The target was a DsrE family protein from Gammaproteobacteria.

Target sequence: MRRMIIGLFLTMIASSPLAEPLKVVYHLNEVEKTRILISSIKELLASDPEAQIEVVIHGPAIVRLDKASGLRAQIESLIEQGVIIGACSTSMLNNKLRPGMLIDGITELKQGGVLRIIQLQKQGFWYIKI

Starting minibinder sequence: SREEVRRLVEEIKRLLAILRSVRDALERFLEENAGNEGAKELKRRARAVLDRVDDALIALEDELIRISRRYGLDDSFASLFQ

Co-folded model of the target and the binder:
Amino acid sequence: MRRMIIGLFLTMIASSPLAEPLKVVYHLNEVEKTRILISSIKELLASDPEAQIEVVIHGPAIVRLDKASGLRAQIESLIEQGVIIGACSTSMLNNKLRPGMLIDGITELKQGGVLRIIQLQKQGFWYIKI
Amino acid sequence: SREEVRRLVEEIKRLLAILRSVRDALERFLEENAGNEGAKELKRRARAVLDRVDDALIALEDELIRISRRYGLDDSFASLFQ
């Protein structure tokens, strides 16, 4: 009888709902830190595969989102794993990056990067500046 | 000199263009043979070479960024990929 009560208690504890998924928005504007961004996201996904991850790229870093970049395969892999990567439209214009030059699957942020970050923070996203 | 640095940057950009052409050819081969089970070993080897080409592209792009910063040539960075 005591063993049956303990076993039932452990089963109920084990089936408790998990906390809400971790929500993170990464913010990048420095071209030199793009590889650090990618490795940081990989580490988070390794620790929490259910994490909801969005990336906001603006400033000079946006040129690394060109489909000609050697980083294309790694960026595509992140997108395939569910990472949402947003490119600020104004930064694309300022750096002569046309929509057709973007790696496939990147979202153009016509509202701009700053507003997108604010929207995500209102939705409970943790903000990480790389 | 500043002109010597710019010539080096242009030579590195030429090498990047060649490597991107090789990457495009390898990707085209893999796409054309996606469902071809008879090319399984060749596809594996092409993917291994593609990984090496990507590594070389990344290293040279990083070097261009470093050179541009060092010598004040980083006007918008748009030219790194042209």

Every structure and binding outcome described here was predicted by computer rather than measured.

The first variant combined L57I, D62Q and R69N in the binder's second helix, and it greatly underperformed the starting design in silico. Originally, binder L57 had rested on target G70, while D62 formed salt bridges with target R35 and R64, and R69 formed one with target E32. Neutral amides cannot supply those charge pairs, which may explain why the variant could not be placed reliably. The starting design remained the current lead.

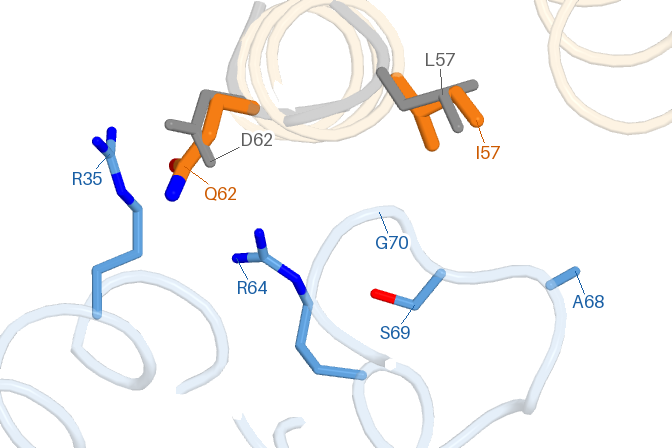
D62Q and L57I overlaid on the earlier pose near target R35, R64 and G70, with old side chains gray, new ones orange and target residues blue. Dashes in these pictures mark polar contacts in a single prediction; the description keeps to bonds found in a majority of the models.

With I65N in the second helix and S76K in the C-terminal loop, the binder was far less likely to bind, by the model. Binder I65 had nestled against target V31, E32 and R64, whereas S76 only grazed target N95. No convincing complex emerged, plausibly because a polar asparagine covers valine and the carbon stems of charged side chains poorly.

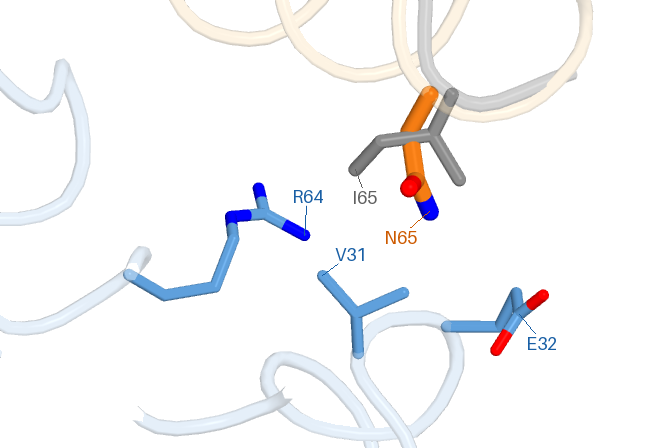
I65N on the earlier pose, beside target V31, E32 and R64.

R23E, S76L and F81G together underperformed by a wide margin in silico. In the current lead, first-helix R23 hydrogen-bonded to the backbone of target A68 and S69, and loop residue F81 lay against target V63 and S69. Glutamate might suit the target's nearby R72, but it cannot donate those hydrogen bonds, and glycine removes the ring entirely. Either loss could account for the variant's uncertain placement.

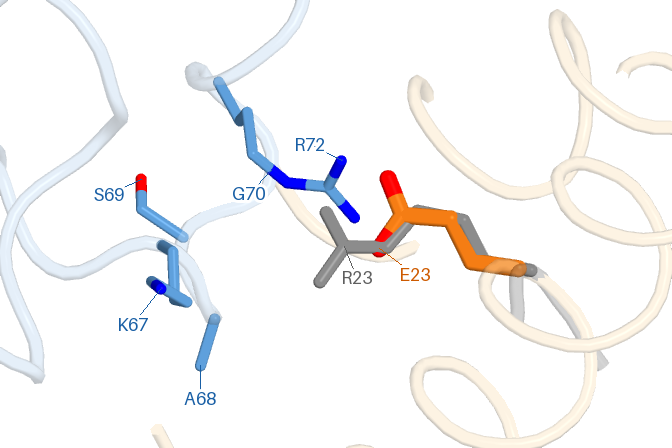
R23E on the earlier pose, near target A68, S69 and R72.

A variant carrying R20L, I58Y and F77W was much less likely to bind, by the model. Binder R20, in the first helix, had hydrogen-bonded to the backbone of target A68, which a leucine side chain cannot do. Second-helix I58 had fitted against target R35, G70 and L71, and loop residue F77 against target V31, P60 and V63. Larger side chains may have crowded both sites, though there was no dependable structure to confirm it.

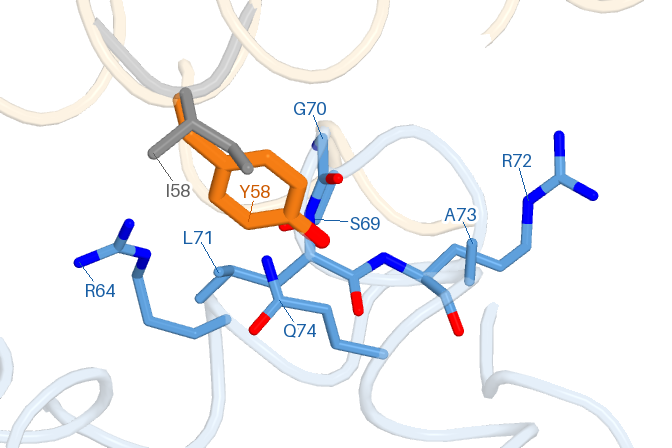
I58Y on the earlier pose, among target R64, G70 and L71.

Next came R23A, D54Y and R69H, which heavily underperformed in silico. On the binder's second helix, Y54 leaned on target A73, H69 traded the salt bridge with target E32 for a hydrogen bond and packing, and E61 gained a salt bridge with target R64. Binder A23, however, kept no stable contact. The loss of arginine's hydrogen bonds to the target backbone may have outweighed the additions.

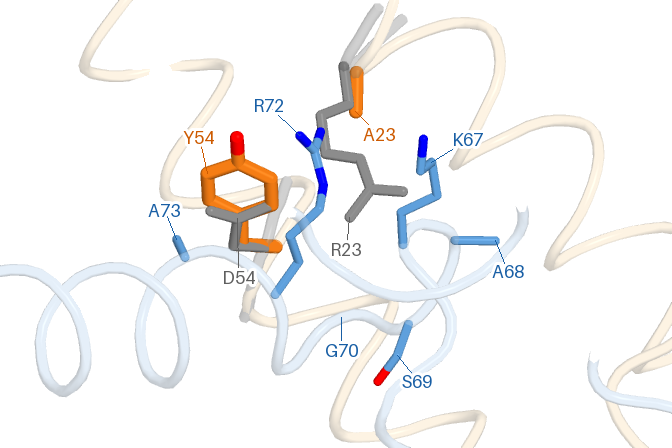
R23A and D54Y with target A68, S69, G70 and A73.

The loop mutations F77L and A78S made the design less likely to bind, by the model. The binder shifted: L77 lay on target D66 and S69, away from the hydrophobic V31, P60 and V63, while S78 hydrogen-bonded to target D66 and touched M101. Binder D55 and E61 gained salt bridges with target R35 and R64, respectively, but R20 lost its packing against target A68 and R23 its backbone hydrogen bonds. The new contacts apparently did not make up for the old.

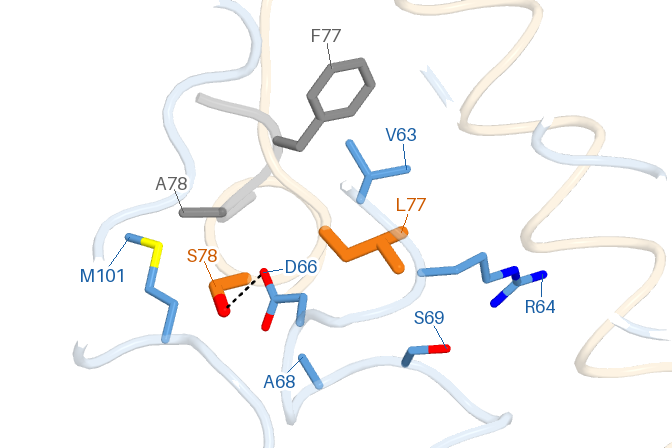
F77L and A78S near target D66, S69 and M101, with the old binder overlaid on the new pose.

In silico, the combination of R23T, E27D and F77L severely underperformed the current lead. First-helix E27 had formed a salt bridge with target R72, close to where binder R23 held the target backbone. Aspartate keeps the charge with less reach, and threonine is much shorter than arginine, so both may have fallen short of their partners. The complex was too uncertain to tell.

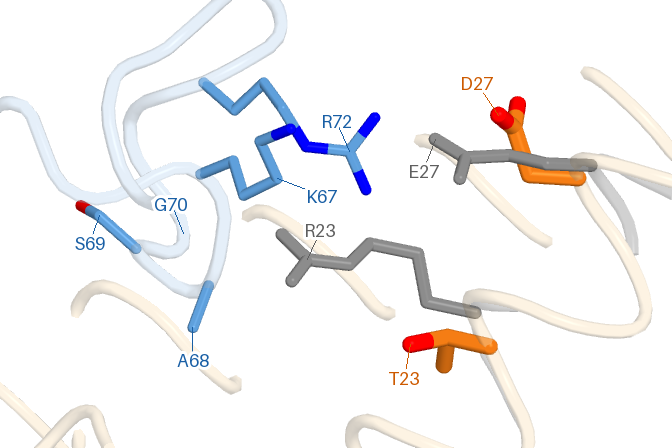
R23T and E27D on the earlier pose, facing target A68, S69 and R72.

E27Q, I58L and E61K left the binder far less likely to bind, by the model, with no well-defined position on the target. Second-helix E61 had touched target S69 and hydrogen-bonded to the backbone of G70. Reversing its charge while neutralizing binder E27 probably suited this arginine-rich surface poorly, although the altered branching at position 58 could also have contributed.

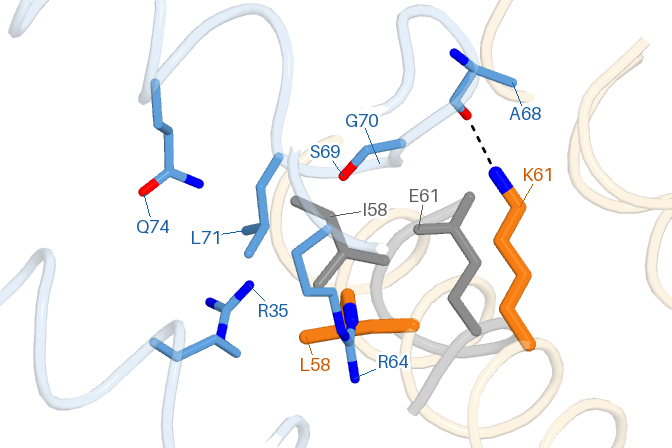
I58L and E61K with target R35, R64, S69 and G70.

Pairing D62E with R69L gave a variant that outperformed the current lead in silico. Binder E62 kept the salt bridge with target R64 and now lay against R35, while L69 rested on target E32 without a charge pair. At the binder's C-terminus, Q82 gained a hydrogen bond to the backbone of target K96 and contact with M101. Two original salt bridges were thus dispensable in this setting, though neither mutation could be credited alone. Both were carried forward in the new current lead.

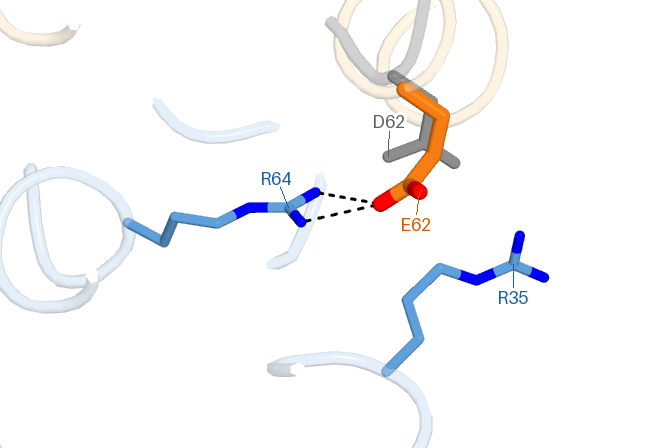
D62E beside target R35 and R64.

Adding E61L and Q82E made binding much less likely, by the model, and gave no trustworthy complex. Leucine could not reproduce the hydrogen bond from binder E61 to the backbone of target G70. Glutamate at position 82 removed an amide donor and added charge beside the backbone of target K96, so two polar contacts may have suffered at once.

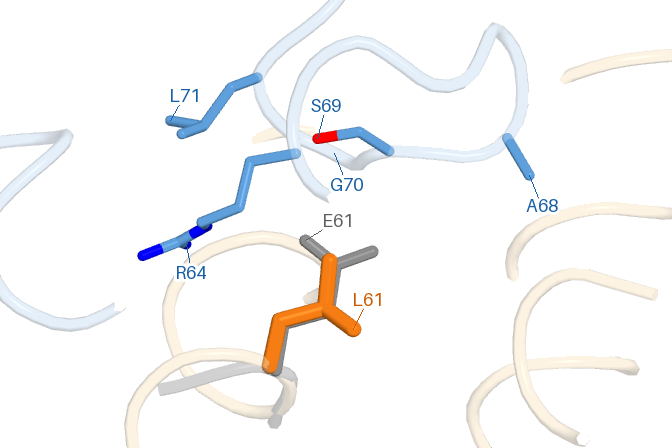
E61L on the earlier pose, near target R64, S69 and G70.

The R20E and F81L variant underperformed sharply in silico. In the current lead, R20 bonded to the backbone of target A68, and F81 spanned target V63, R64, D66 and S69. Glutamate lacks arginine's donors and leucine lacks a broad, flat face, which might be why no clear binding arrangement was found.

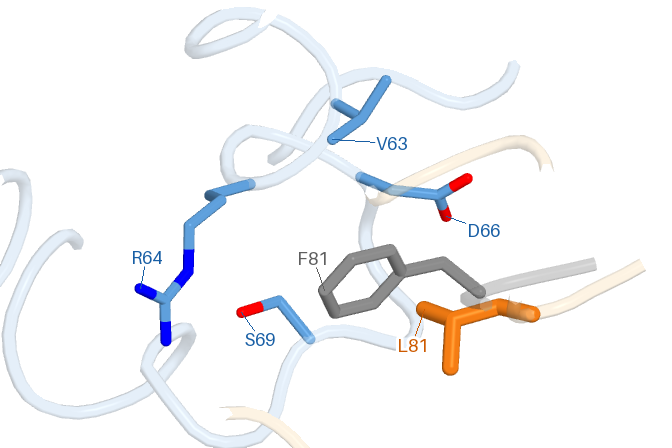
F81L on the earlier pose, with target V63, R64, D66 and S69.

By the model, R23V with Q82Y was far less likely to bind. Both mutations replaced binder residues that hydrogen-bonded to the target backbone, R23 at target A68 and S69, and Q82 at target K96. Valine's side chain cannot make such bonds, and tyrosine has a very different shape from glutamine. These were possible causes only, since the variant's placement was unresolved.

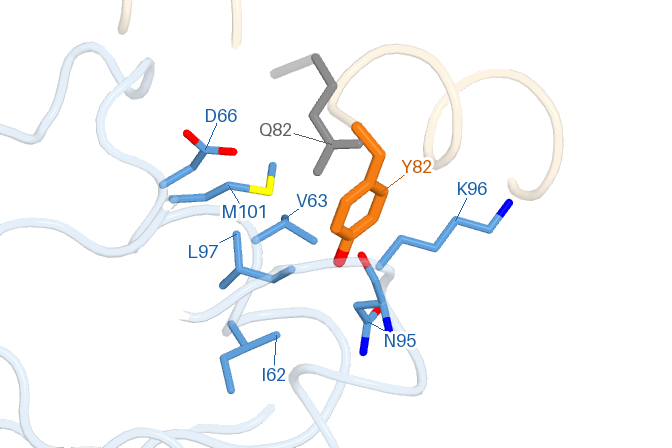
Q82Y on the earlier pose, near target K96, L97 and M101.

L57M, F77L and F81Y performed about the same as the current lead in silico. Binder M57 still covered target G70, while L77 retained target V31 but lost P60 and V63. Binder Y81 lay against target D66, A68 and S69 and hydrogen-bonded to S69, and R20 lost its bond to the target backbone. Gains and losses may have balanced, and the mutations were not kept.

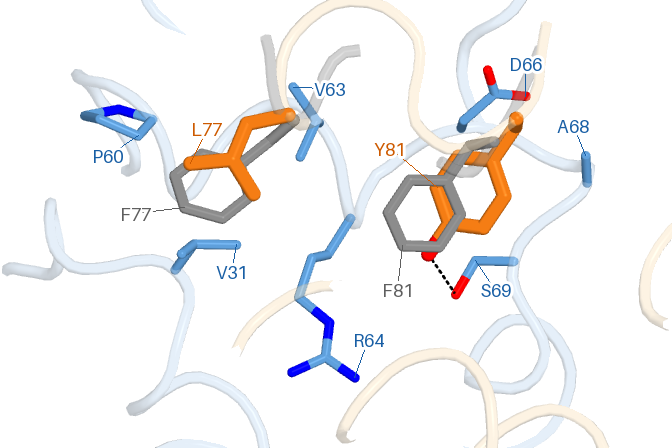
F81Y and F77L with target V31, P60, V63, D66 and S69.

Introducing E62F and I65V caused the design to underperform drastically in silico. Phenylalanine removed the charge that had paired binder E62 with target R64, and valine offered less bulk than I65 against target V31, E32 and R64. The complex could not be modelled with confidence, perhaps because these neighbouring contacts were disturbed together.

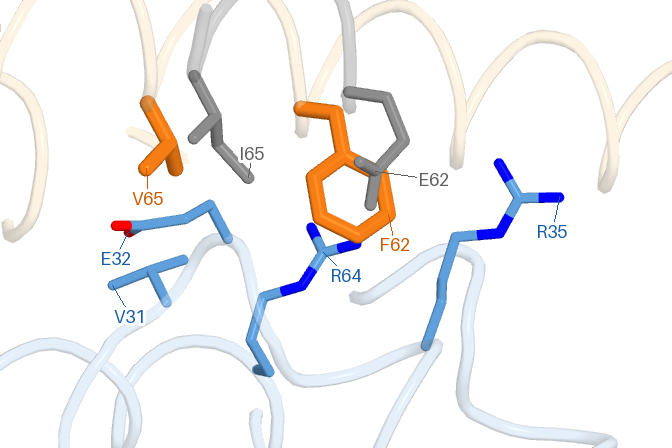
E62F and I65V facing target V31, E32, R35 and R64.

With A78S, L80I and F81Y in its loop, the binder was more likely to bind, by the model. Binder Y81 kept the ring's contacts with target V63, R64, D66 and S69 and extended them to A68. Like the residues they replaced, S78 only brushed the target and I80 made no lasting contact. Tyrosine's wider coverage was the most visible explanation, but the other mutations may have shaped the loop. All three were kept, and this variant became the current lead.

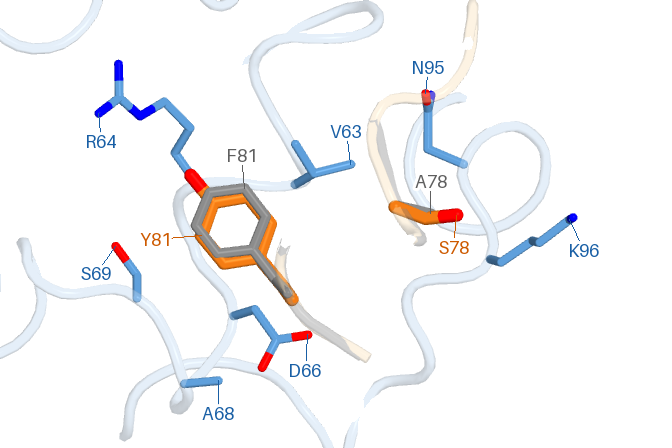
F81Y and A78S near target V63, D66, A68, S69 and K96.

R23F combined with L57K greatly underperformed in silico and yielded no reliable structure. In the current lead, R23 hydrogen-bonded to the backbone of target K67, A68 and S69, which a phenyl ring cannot do. Lysine also brought positive charge to the binder's nonpolar contact with target G70, so either mutation could have been responsible.

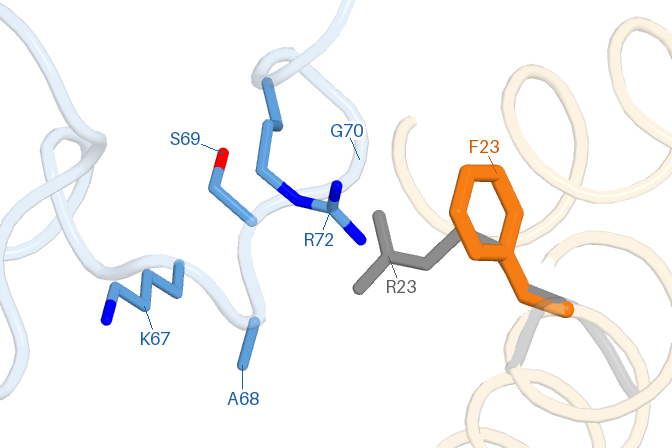
R23F on the earlier pose, beside target K67, A68, S69 and R72.

The best design overall carried D62E, R69L, A78S, L80I and F81Y. It outperformed the starting design in silico, and its interface was predicted with confidence.

Final sequence: SREEVRRLVEEIKRLLAILRSVRDALERFLEENAGNEGAKELKRRARAVLDRVDDALIALEEELIRISLRYGLDDSFSSIYQ

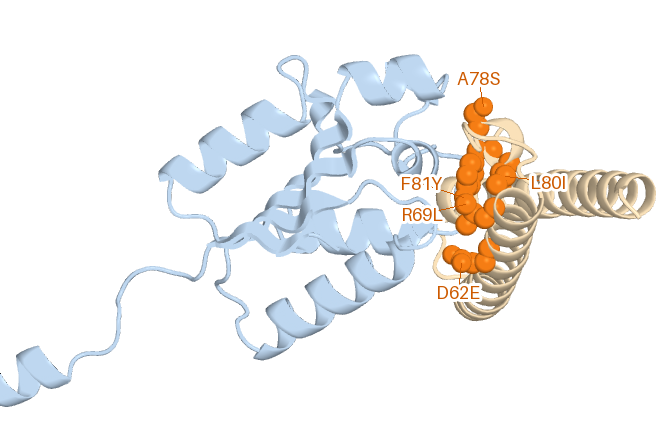
The whole final complex, with the target pale blue, the binder pale orange and side chains that differ from the start as orange spheres.

The predictions favored a binder that met the target's K67 to G70 loop with hydrogen bonds and its surrounding arginines with acids. On the binder, that meant arginine at 20 and 23 and glutamate at 61 for the target backbone, glutamate at 27 for target R72, and an acidic residue at 62 for target R64. They also favored aliphatic side chains at binder positions 57, 58 and 65, a hydrophobic residue at 77 against target V31, an aromatic ring at 81, and glutamine at 82 beside target M101. Binder position 69 did not need a charge, as leucine served there alongside E62.

The predictions argued against replacing binder R23, removing the acids at 27, 61 or 62, altering the isoleucines at 58 and 65, or losing the ring at 81. Every variant with such a mutation was far less likely to bind, by the model, although each carried several mutations, so the preferences at single positions remain inferences.